# Reshaping a minibinder against a Thermomonospora peptidase C51 protein

Our target is a peptidase C51 domain-containing protein from Thermomonospora, possibly a single domain of it: MAGKRRFDRLTRITDTVNTIPGLTRLAEGFRSRQGAVAGALVAGAVATTGLTIATQAPAESAVRAASPVNVFADEGDRSEGRGEGEVTAEKKATAEDVIKIAKSQVGIGEDSAGKSKYGEWFATTDRAVQTVKRDGGSNPKVYEDAAWCAMFLAWVADKTGDKDVLGADPYTVTYAGSFEDQGRWGTKAKPGAIVFFDWDGGKSIGGIDHVGLVTEVLDNGKVKTVEGNISNQVVSKVRTPDTIVGYGYPEYAG

We start from this 63-residue minibinder: MEEFIESLSETDLDILEHLLDIYRRGSPSMRRFIVMSLAQESVERLRAAYREAKAWARRNGLI

Backbone model:
Amino acid sequence: MAGKRRFDRLTRITDTVNTIPGLTRLAEGFRSRQGAVAGALVAGAVATTGLTIATQAPAESAVRAASPVNVFADEGDRSEGRGEGEVTAEKKATAEDVIKIAKSQVGIGEDSAGKSKYGEWFATTDRAVQTVKRDGGSNPKVYEDAAWCAMFLAWVADKTGDKDVLGADPYTVTYAGSFEDQGRWGTKAKPGAIVFFDWDGGKSIGGIDHVGLVTEVLDNGKVKTVEGNISNQVVSKVRTPDTIVGYGYPEYAG
Amino acid sequence: MEEFIESLSETDLDILEHLLDIYRRGSPSMRRFIVMSLAQESVERLRAAYREAKAWARRNGLI
Repeated sequence: MAGKRRFDRLTRITDTVNTIPGLTRLAEGFRSRQGAVAGALVAGAVATTGLTIATQAPAESAVRAASPVNVFADEGDRSEGRGEGEVTAEKKATAEDVIKIAKSQVGIGEDSAGKSKYGEWFATTDRAVQTVKRDGGSNPKVYEDAAWCAMFLAWVADKTGDKDVLGADPYTVTYAGSFEDQGRWGTKAKPGAIVFFDWDGGKSIGGIDHVGLVTEVLDNGKVKTVEGNISNQVVSKVRTPDTIVGYGYPEYAG
Repeated sequence: MEEFIESLSETDLDILEHLLDIYRRGSPSMRRFIVMSLAQESVERLRAAYREAKAWARRNGLI
């Protein structure tokens, strides 16, 4: 079981790495030079020189410095149920509805241009017009080839007929912050919860860099997930708690 | 390079996948940084490169 999944994963990663110009030749050069050099001097100099050049952070896209880290100040009303007024044909999704749709997408990936159907769809939404303006841009088409782990969840919600049930935001830190602002953030795994990750192992919302959907709670803090944008596709995974920051709890019908 | 990738833990493969996603959307200088970091075939360098690339990506609204 794990062997075939890992083999397929390694194949996809290796194919991607092989598309990077000059990387293999550079790696061979580093191996060759390390094998030929016997002094401590060169090992220290190579590492320092490479890090010095590479650690000059590219800052040419500093426009985001002026963009607010948007905490949705007006979302306090969204966590309140609407009990009064005639309930129209509005569908209320369950966790089971969301999980079923998310699972149906496993294996779907980016096209050859690096676009995802979830990003292409999100770019057409009213939400994308709002979020791109919030973030200092004007063109929602930027979402077409953007990171799509959160947009996948927005798409899943849309397909339930309850488009706002997951409250997804294209930016993972803002997404987690919205759950916290609603009082729907915690450390307990539940089926249908939104799981948030920081691959560095940090536990603050500000460090979040990935998001997924919990499909099943397992032993020892493990969860089964469906996640967008892993190896350029939708995947099902078993995740351990070491990189989990927390969970958001959507307001499901059941 | 393939041997290095094959030796990685599942967690370090996750890091590599996310680093490659940043590479695809990165500036020319960020791409060069990532290439030079990956060419060293070192888990320590991989993890450090991801931390720097992640900070860069956040400043540029990519994550």

Consider the site in two parts. The target's N-terminal helical stretch offers hydrophobic residues such as Ile13, Val17, Leu23 and Phe30, along with Arg6 and Arg9. A more polar surface includes target Glu110, Trp199 and several aspartates. Every structure and outcome we discuss is computed, and none has been checked by experiment.

## Round 1: A39S and W56F

Binder Ala39, in helix 3, nestles against target Leu26, Ala27 and Phe30, while binder Trp56 has no steady contact. With both changed, predicted affinity is lower, so we keep the starting design. Ser39 retains only Leu26, the pose shifts, and binder Glu41 loses its salt bridge to target Arg31. A hydroxyl may suit this greasy patch poorly, though Phe56 could also be responsible.

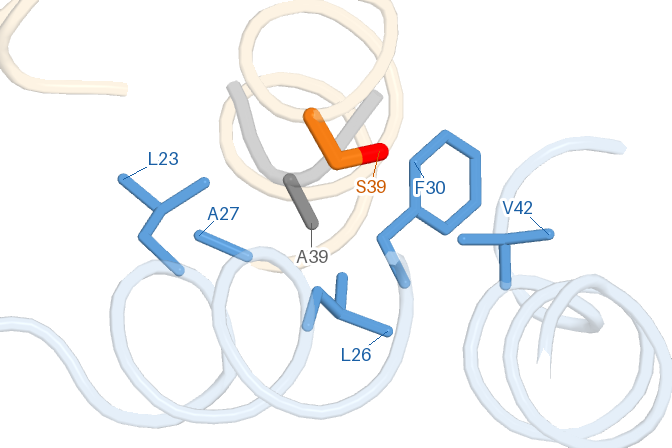
A39S, with the old side chain gray, the new one orange, and target residues including Leu26, Ala27 and Phe30 blue. These views use one predicted model apiece and draw its polar contacts as dashes; only those that persist from model to model count as bonds in the text.

## Round 2: E10D and D21I

In binder helix 2, Glu10 pairs with target Arg6 and Arg9, and Asp21 sits near the like-charged target Glu110. The pair performs about the same in silico and is set aside. Asp10 reaches only Arg6, while Ile21 meets target Ala147. Perhaps a loss and a gain cancel.

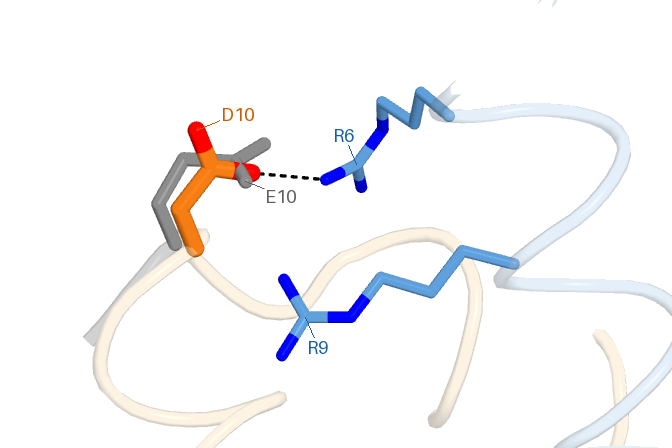
E10D beside target Arg6 and Arg9.

## Round 3: E6R

Binder Glu6, in helix 1, hydrogen-bonds to target Arg6 through its backbone. Reversing the charge leaves predicted affinity essentially level, and glutamate stays. Arginine makes the same bond, which presumably needs no particular side chain.

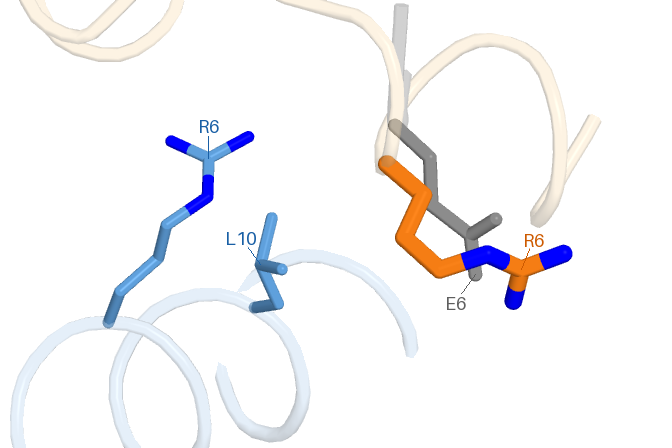
E6R near target Arg6 and Leu10.

## Round 4: H18F and R32Q

Binder His18, in helix 2, hydrogen-bonds to target Trp199 and rests against it and His210. Binder Arg32 has no regular partner. By the model, this variant is more likely to bind, and it becomes the running best.

Phe18 lies against target Asp209. Binder Tyr50 gains hydrogen bonds to target Asp198 and the Trp199 backbone, while binder Lys54 loses salt bridges to target Asp200 and Asp209. That rearrangement may help, but we cannot credit either change alone.

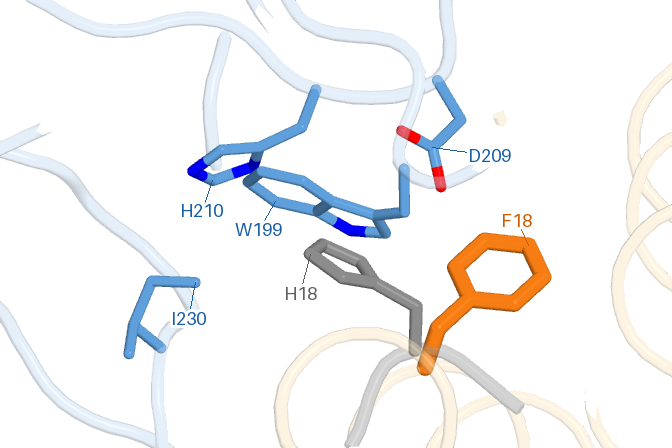
H18F among target Trp199, Asp209, His210 and Ile230.

## Round 5: M36E

Binder Met36, in helix 3, touches target Leu26, Phe30 and Val46. Glutamate outperforms it in silico, so we carry it forward. Glu36 contacts target Leu26 and Ala54. Farther away, binder Ile63 gains a backbone hydrogen bond to target Thr172 as binder Leu62 loses one to target Ala147. These contacts do not clearly explain the gain.

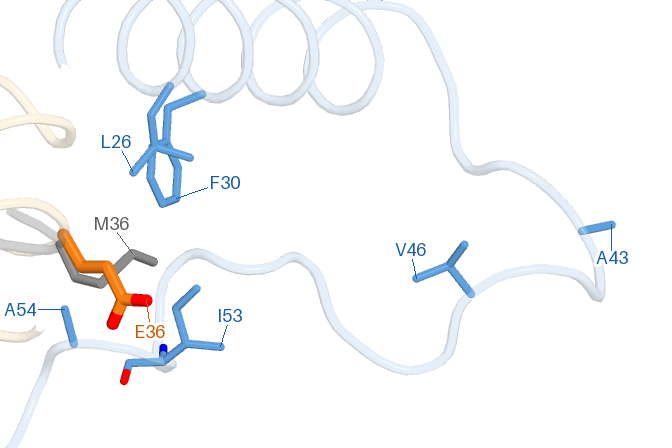
M36E with target Leu26, Phe30, Val46 and Ala54.

## Round 6: R25K

From helix 2, binder Arg25 forms a salt bridge with target Glu110 and hydrogen-bonds to target Asn229 and the backbone of Asp145 and Ala146. With lysine, predicted affinity drops, so arginine stays. Lys25 still touches Ala146, but of those polar links it keeps only Asp145. Its amine probably cannot span the partners that arginine's broad guanidinium group reaches.

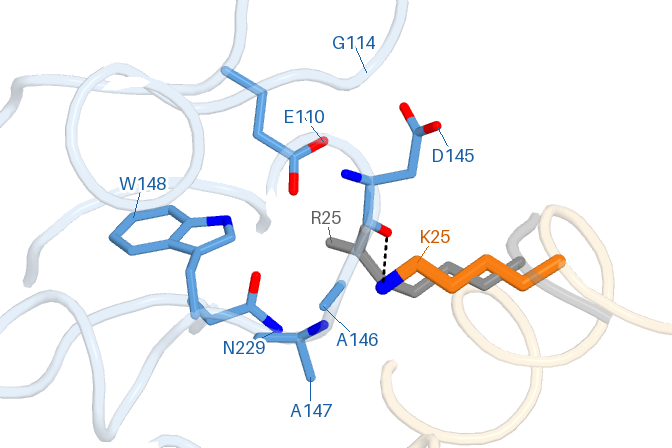
R25K facing target Glu110, Asp145, Ala146 and Asn229.

## Round 7: R58Q

Binder Arg58, in helix 4, hydrogen-bonds to the target backbone at Gly206 and Ile208. Predicted affinity is higher with glutamine, giving us a new running best. Gln58 keeps those same bonds. A shorter, neutral side chain may make them at less cost, though the contacts themselves show no difference.

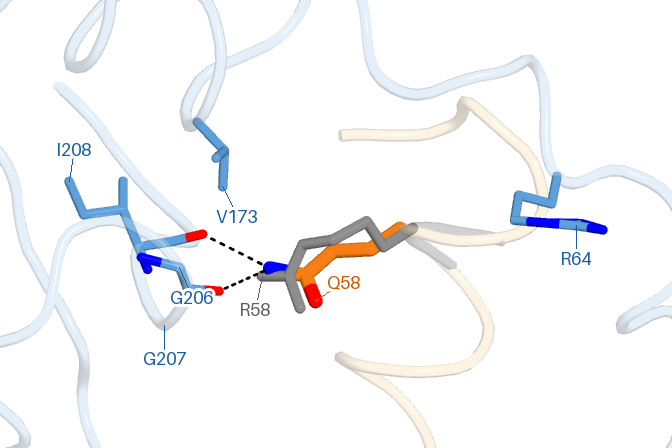
R58Q alongside target Gly206, Gly207 and Ile208.

## Round 8: E6R

On the updated binder, Glu6 still offers its backbone to target Arg6. The model finds the arginine variant about as likely to bind, and it is not adopted. The bond survives again, consistent with a tolerant position.

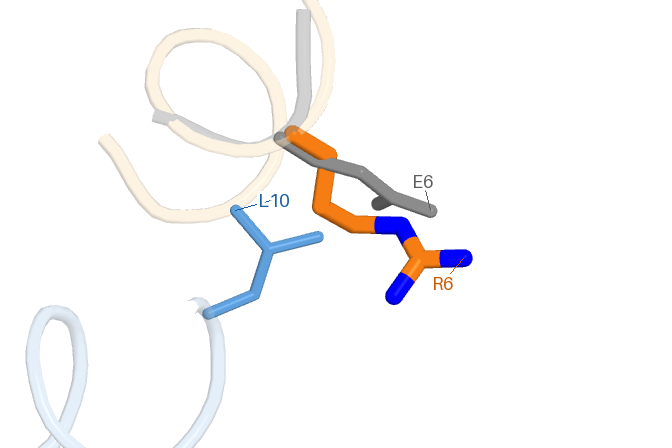
E6R next to target Leu10.

## Round 9: R25V

Binder Arg25 currently engages target Glu110, Asp145 and Ala146. Valine underperforms by a wide margin in silico and is dropped. Val25 makes no lasting contact, and binder Phe18 and Asp21 lose their hold on target Asp209 and Asn229, respectively. A short, nonpolar branch seems unable to sustain this network.

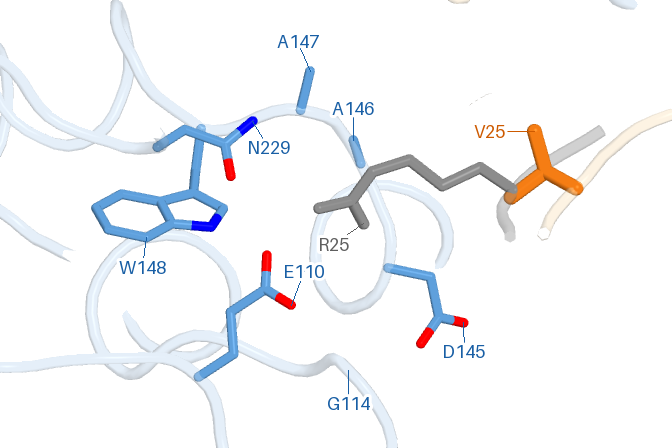
R25V opposite target Glu110, Asp145 and Ala146.

## Round 10: Q32V

Binder Gln32, in helix 3, has no consistent target partner. Predicted affinity hardly moves with valine, and the running best stands. Val32 finds no partner either, which probably explains the indifference.

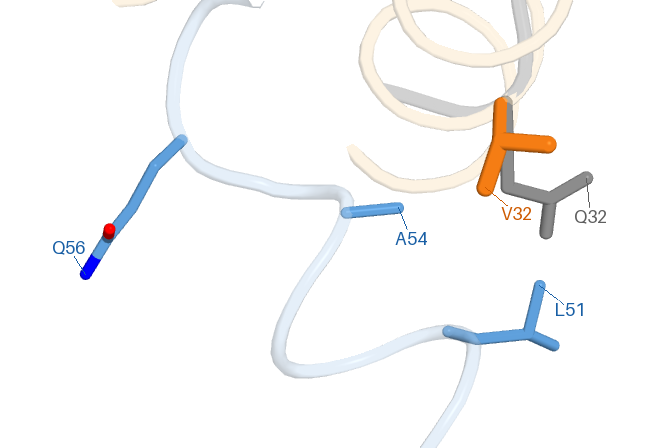
Q32V with target Leu51, Ala54 and Gln56.

## Round 11: T11E

Binder Thr11, in helix 2, only grazes target Trp199, Asp242 and Thr243. By the model, the glutamate variant is far less likely to bind, so we retain threonine. Glu11 brings its negative charge close to Asp242, making repulsion the likely cause. Even a lightly engaged position can be sensitive.

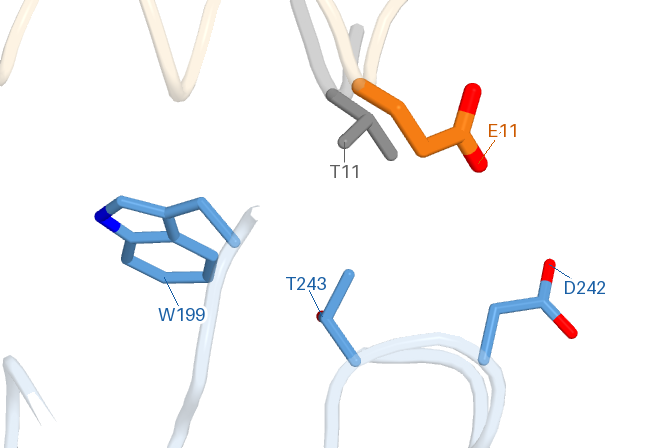
T11E near target Trp199, Asp242 and Thr243.

## Round 12: R25N

We return to binder Arg25 and its bonds with target Glu110, Asp145 and Ala146. Asparagine lowers predicted affinity and is left behind. Asn25 merely brushes Asp145, and binder Asp21 and Arg24 lose hydrogen bonds to target Asn229 and Asn232. Polarity without reach or charge appears insufficient.

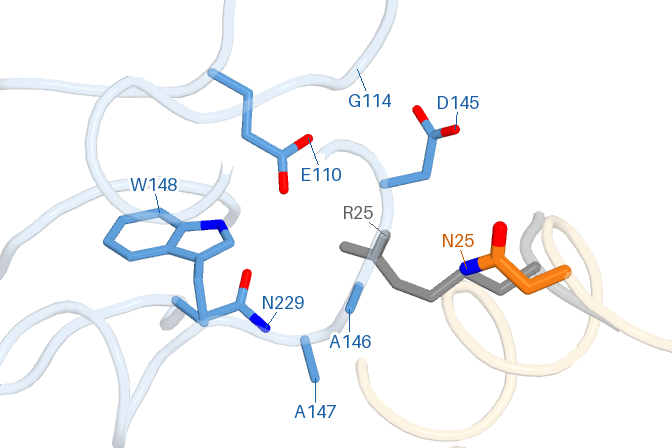
R25N with target Glu110, Asp145, Ala146 and Asn229.

## Round 13: S9Q and D21L

Binder Ser9, in a loop, lightly touches target Arg6. Binder Asp21 hydrogen-bonds to target Asn229, close to Glu110. In silico the result is roughly a tie, and neither change is kept. Gln9 has no stable contact, while Leu21 leans on target Ala147. Relief from repulsion may offset the lost hydrogen bond.

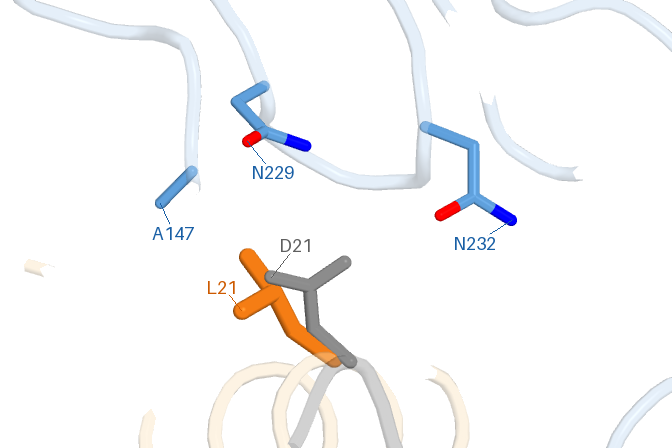
D21L among target Ala147, Asn229 and Asn232.

## Round 14: R24K and E36M

Binder Arg24, in helix 2, bonds with target Glu110 and Asn232, and binder Glu36 touches target Leu26. Predicted affinity is about unchanged, so the running best holds. Lys24 keeps arginine's partners, and Met36 settles against target Leu26, Phe30, Val42 and Val46. Given round 5, we might expect a loss. Either lysine compensates or glutamate's advantage depends on context, and this pair cannot tell us which.

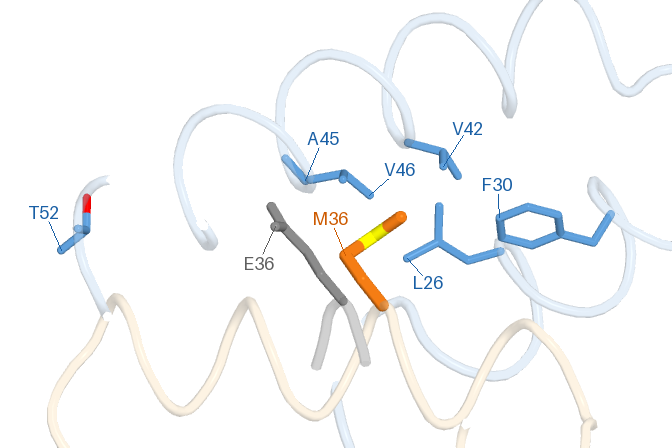
E36M beside target Leu26, Phe30, Val42 and Val46.

## Round 15: E10D and L13Q

Binder Glu10 bridges target Arg6 and Arg9. A helical turn along, binder Leu13 lies against target Arg9, Leu10 and Ile13. Together the changes underperform in silico and are discarded. Asp10 loses Arg9, while Gln13 keeps leucine's neighbours. Since Asp10 is tolerated in round 2, we may suspect the polar amide on a hydrophobic surface, but neither change is tested alone.

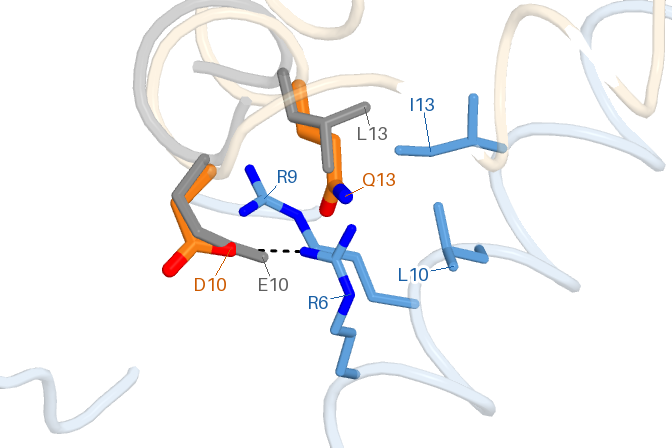
L13Q and E10D against target Arg6, Arg9, Leu10 and Ile13.

## Round 16: R51W

Binder Arg51, in helix 4, forms a salt bridge with target Asp200. Predicted affinity is much lower with tryptophan, and arginine remains. Trp51 contacts target Ala57 instead, and the binder shifts position. Losing the charge pair while adding a bulky ring plausibly unsettles the fit.

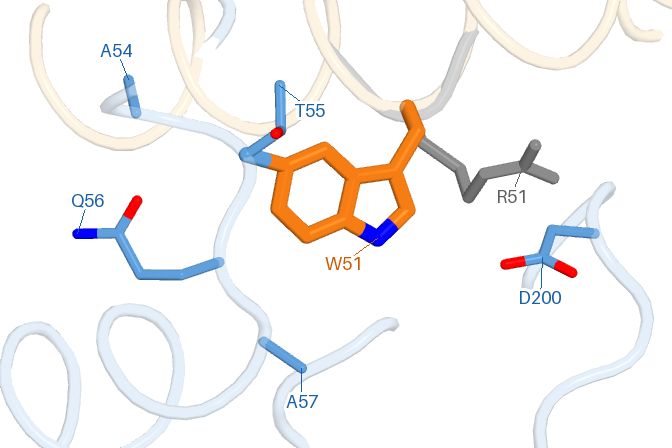
R51W with target Gln56, Ala57 and Asp200.

## What the predictions favor

The overall best design carries H18F, R32Q, M36E and R58Q. It far outperforms the start in silico, and its interface is confidently predicted.

Here is its sequence: MEEFIESLSETDLDILEFLLDIYRRGSPSMRQFIVESLAQESVERLRAAYREAKAWAQRNGLI

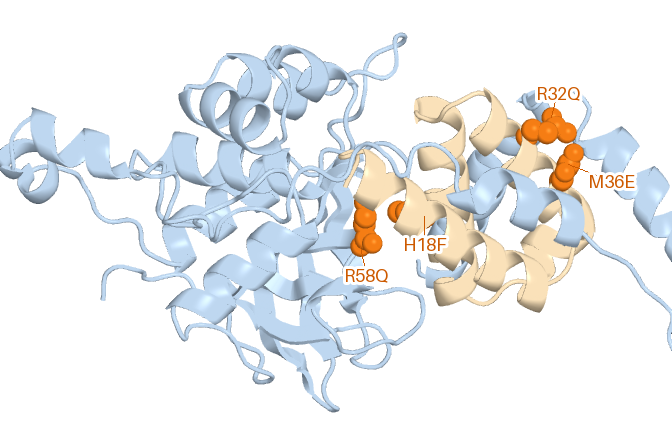
The whole final complex, with the target pale blue, the binder pale orange, and side chains that differ from the start as orange spheres.

So what does this target want? Along its helical stretch, the predictions favor hydrophobic binder residues such as Ile5, Leu13 and Leu20, with small Ala39. The binder's acidic Glu10, Asp14, Glu17 and Glu41 meet the target's arginines.

On the polar surface, the clearest preferences are for binder Arg25, which beats lysine, asparagine and valine, and binder Arg51 opposite target Asp200. Binder Tyr50 and Lys54 engage the aspartates, and neutral Gln58 suits the target backbone. Binder Phe18 and Gln32 are supported only as a pair, and the case for Glu36 is mixed.

Binder positions 6, 21 and 32 appear tolerant of the changes tried. The predictions advise against a negative charge at 11, shortening Arg25, a bulky aromatic at 51 and, more tentatively, polar side chains at 13 and 39.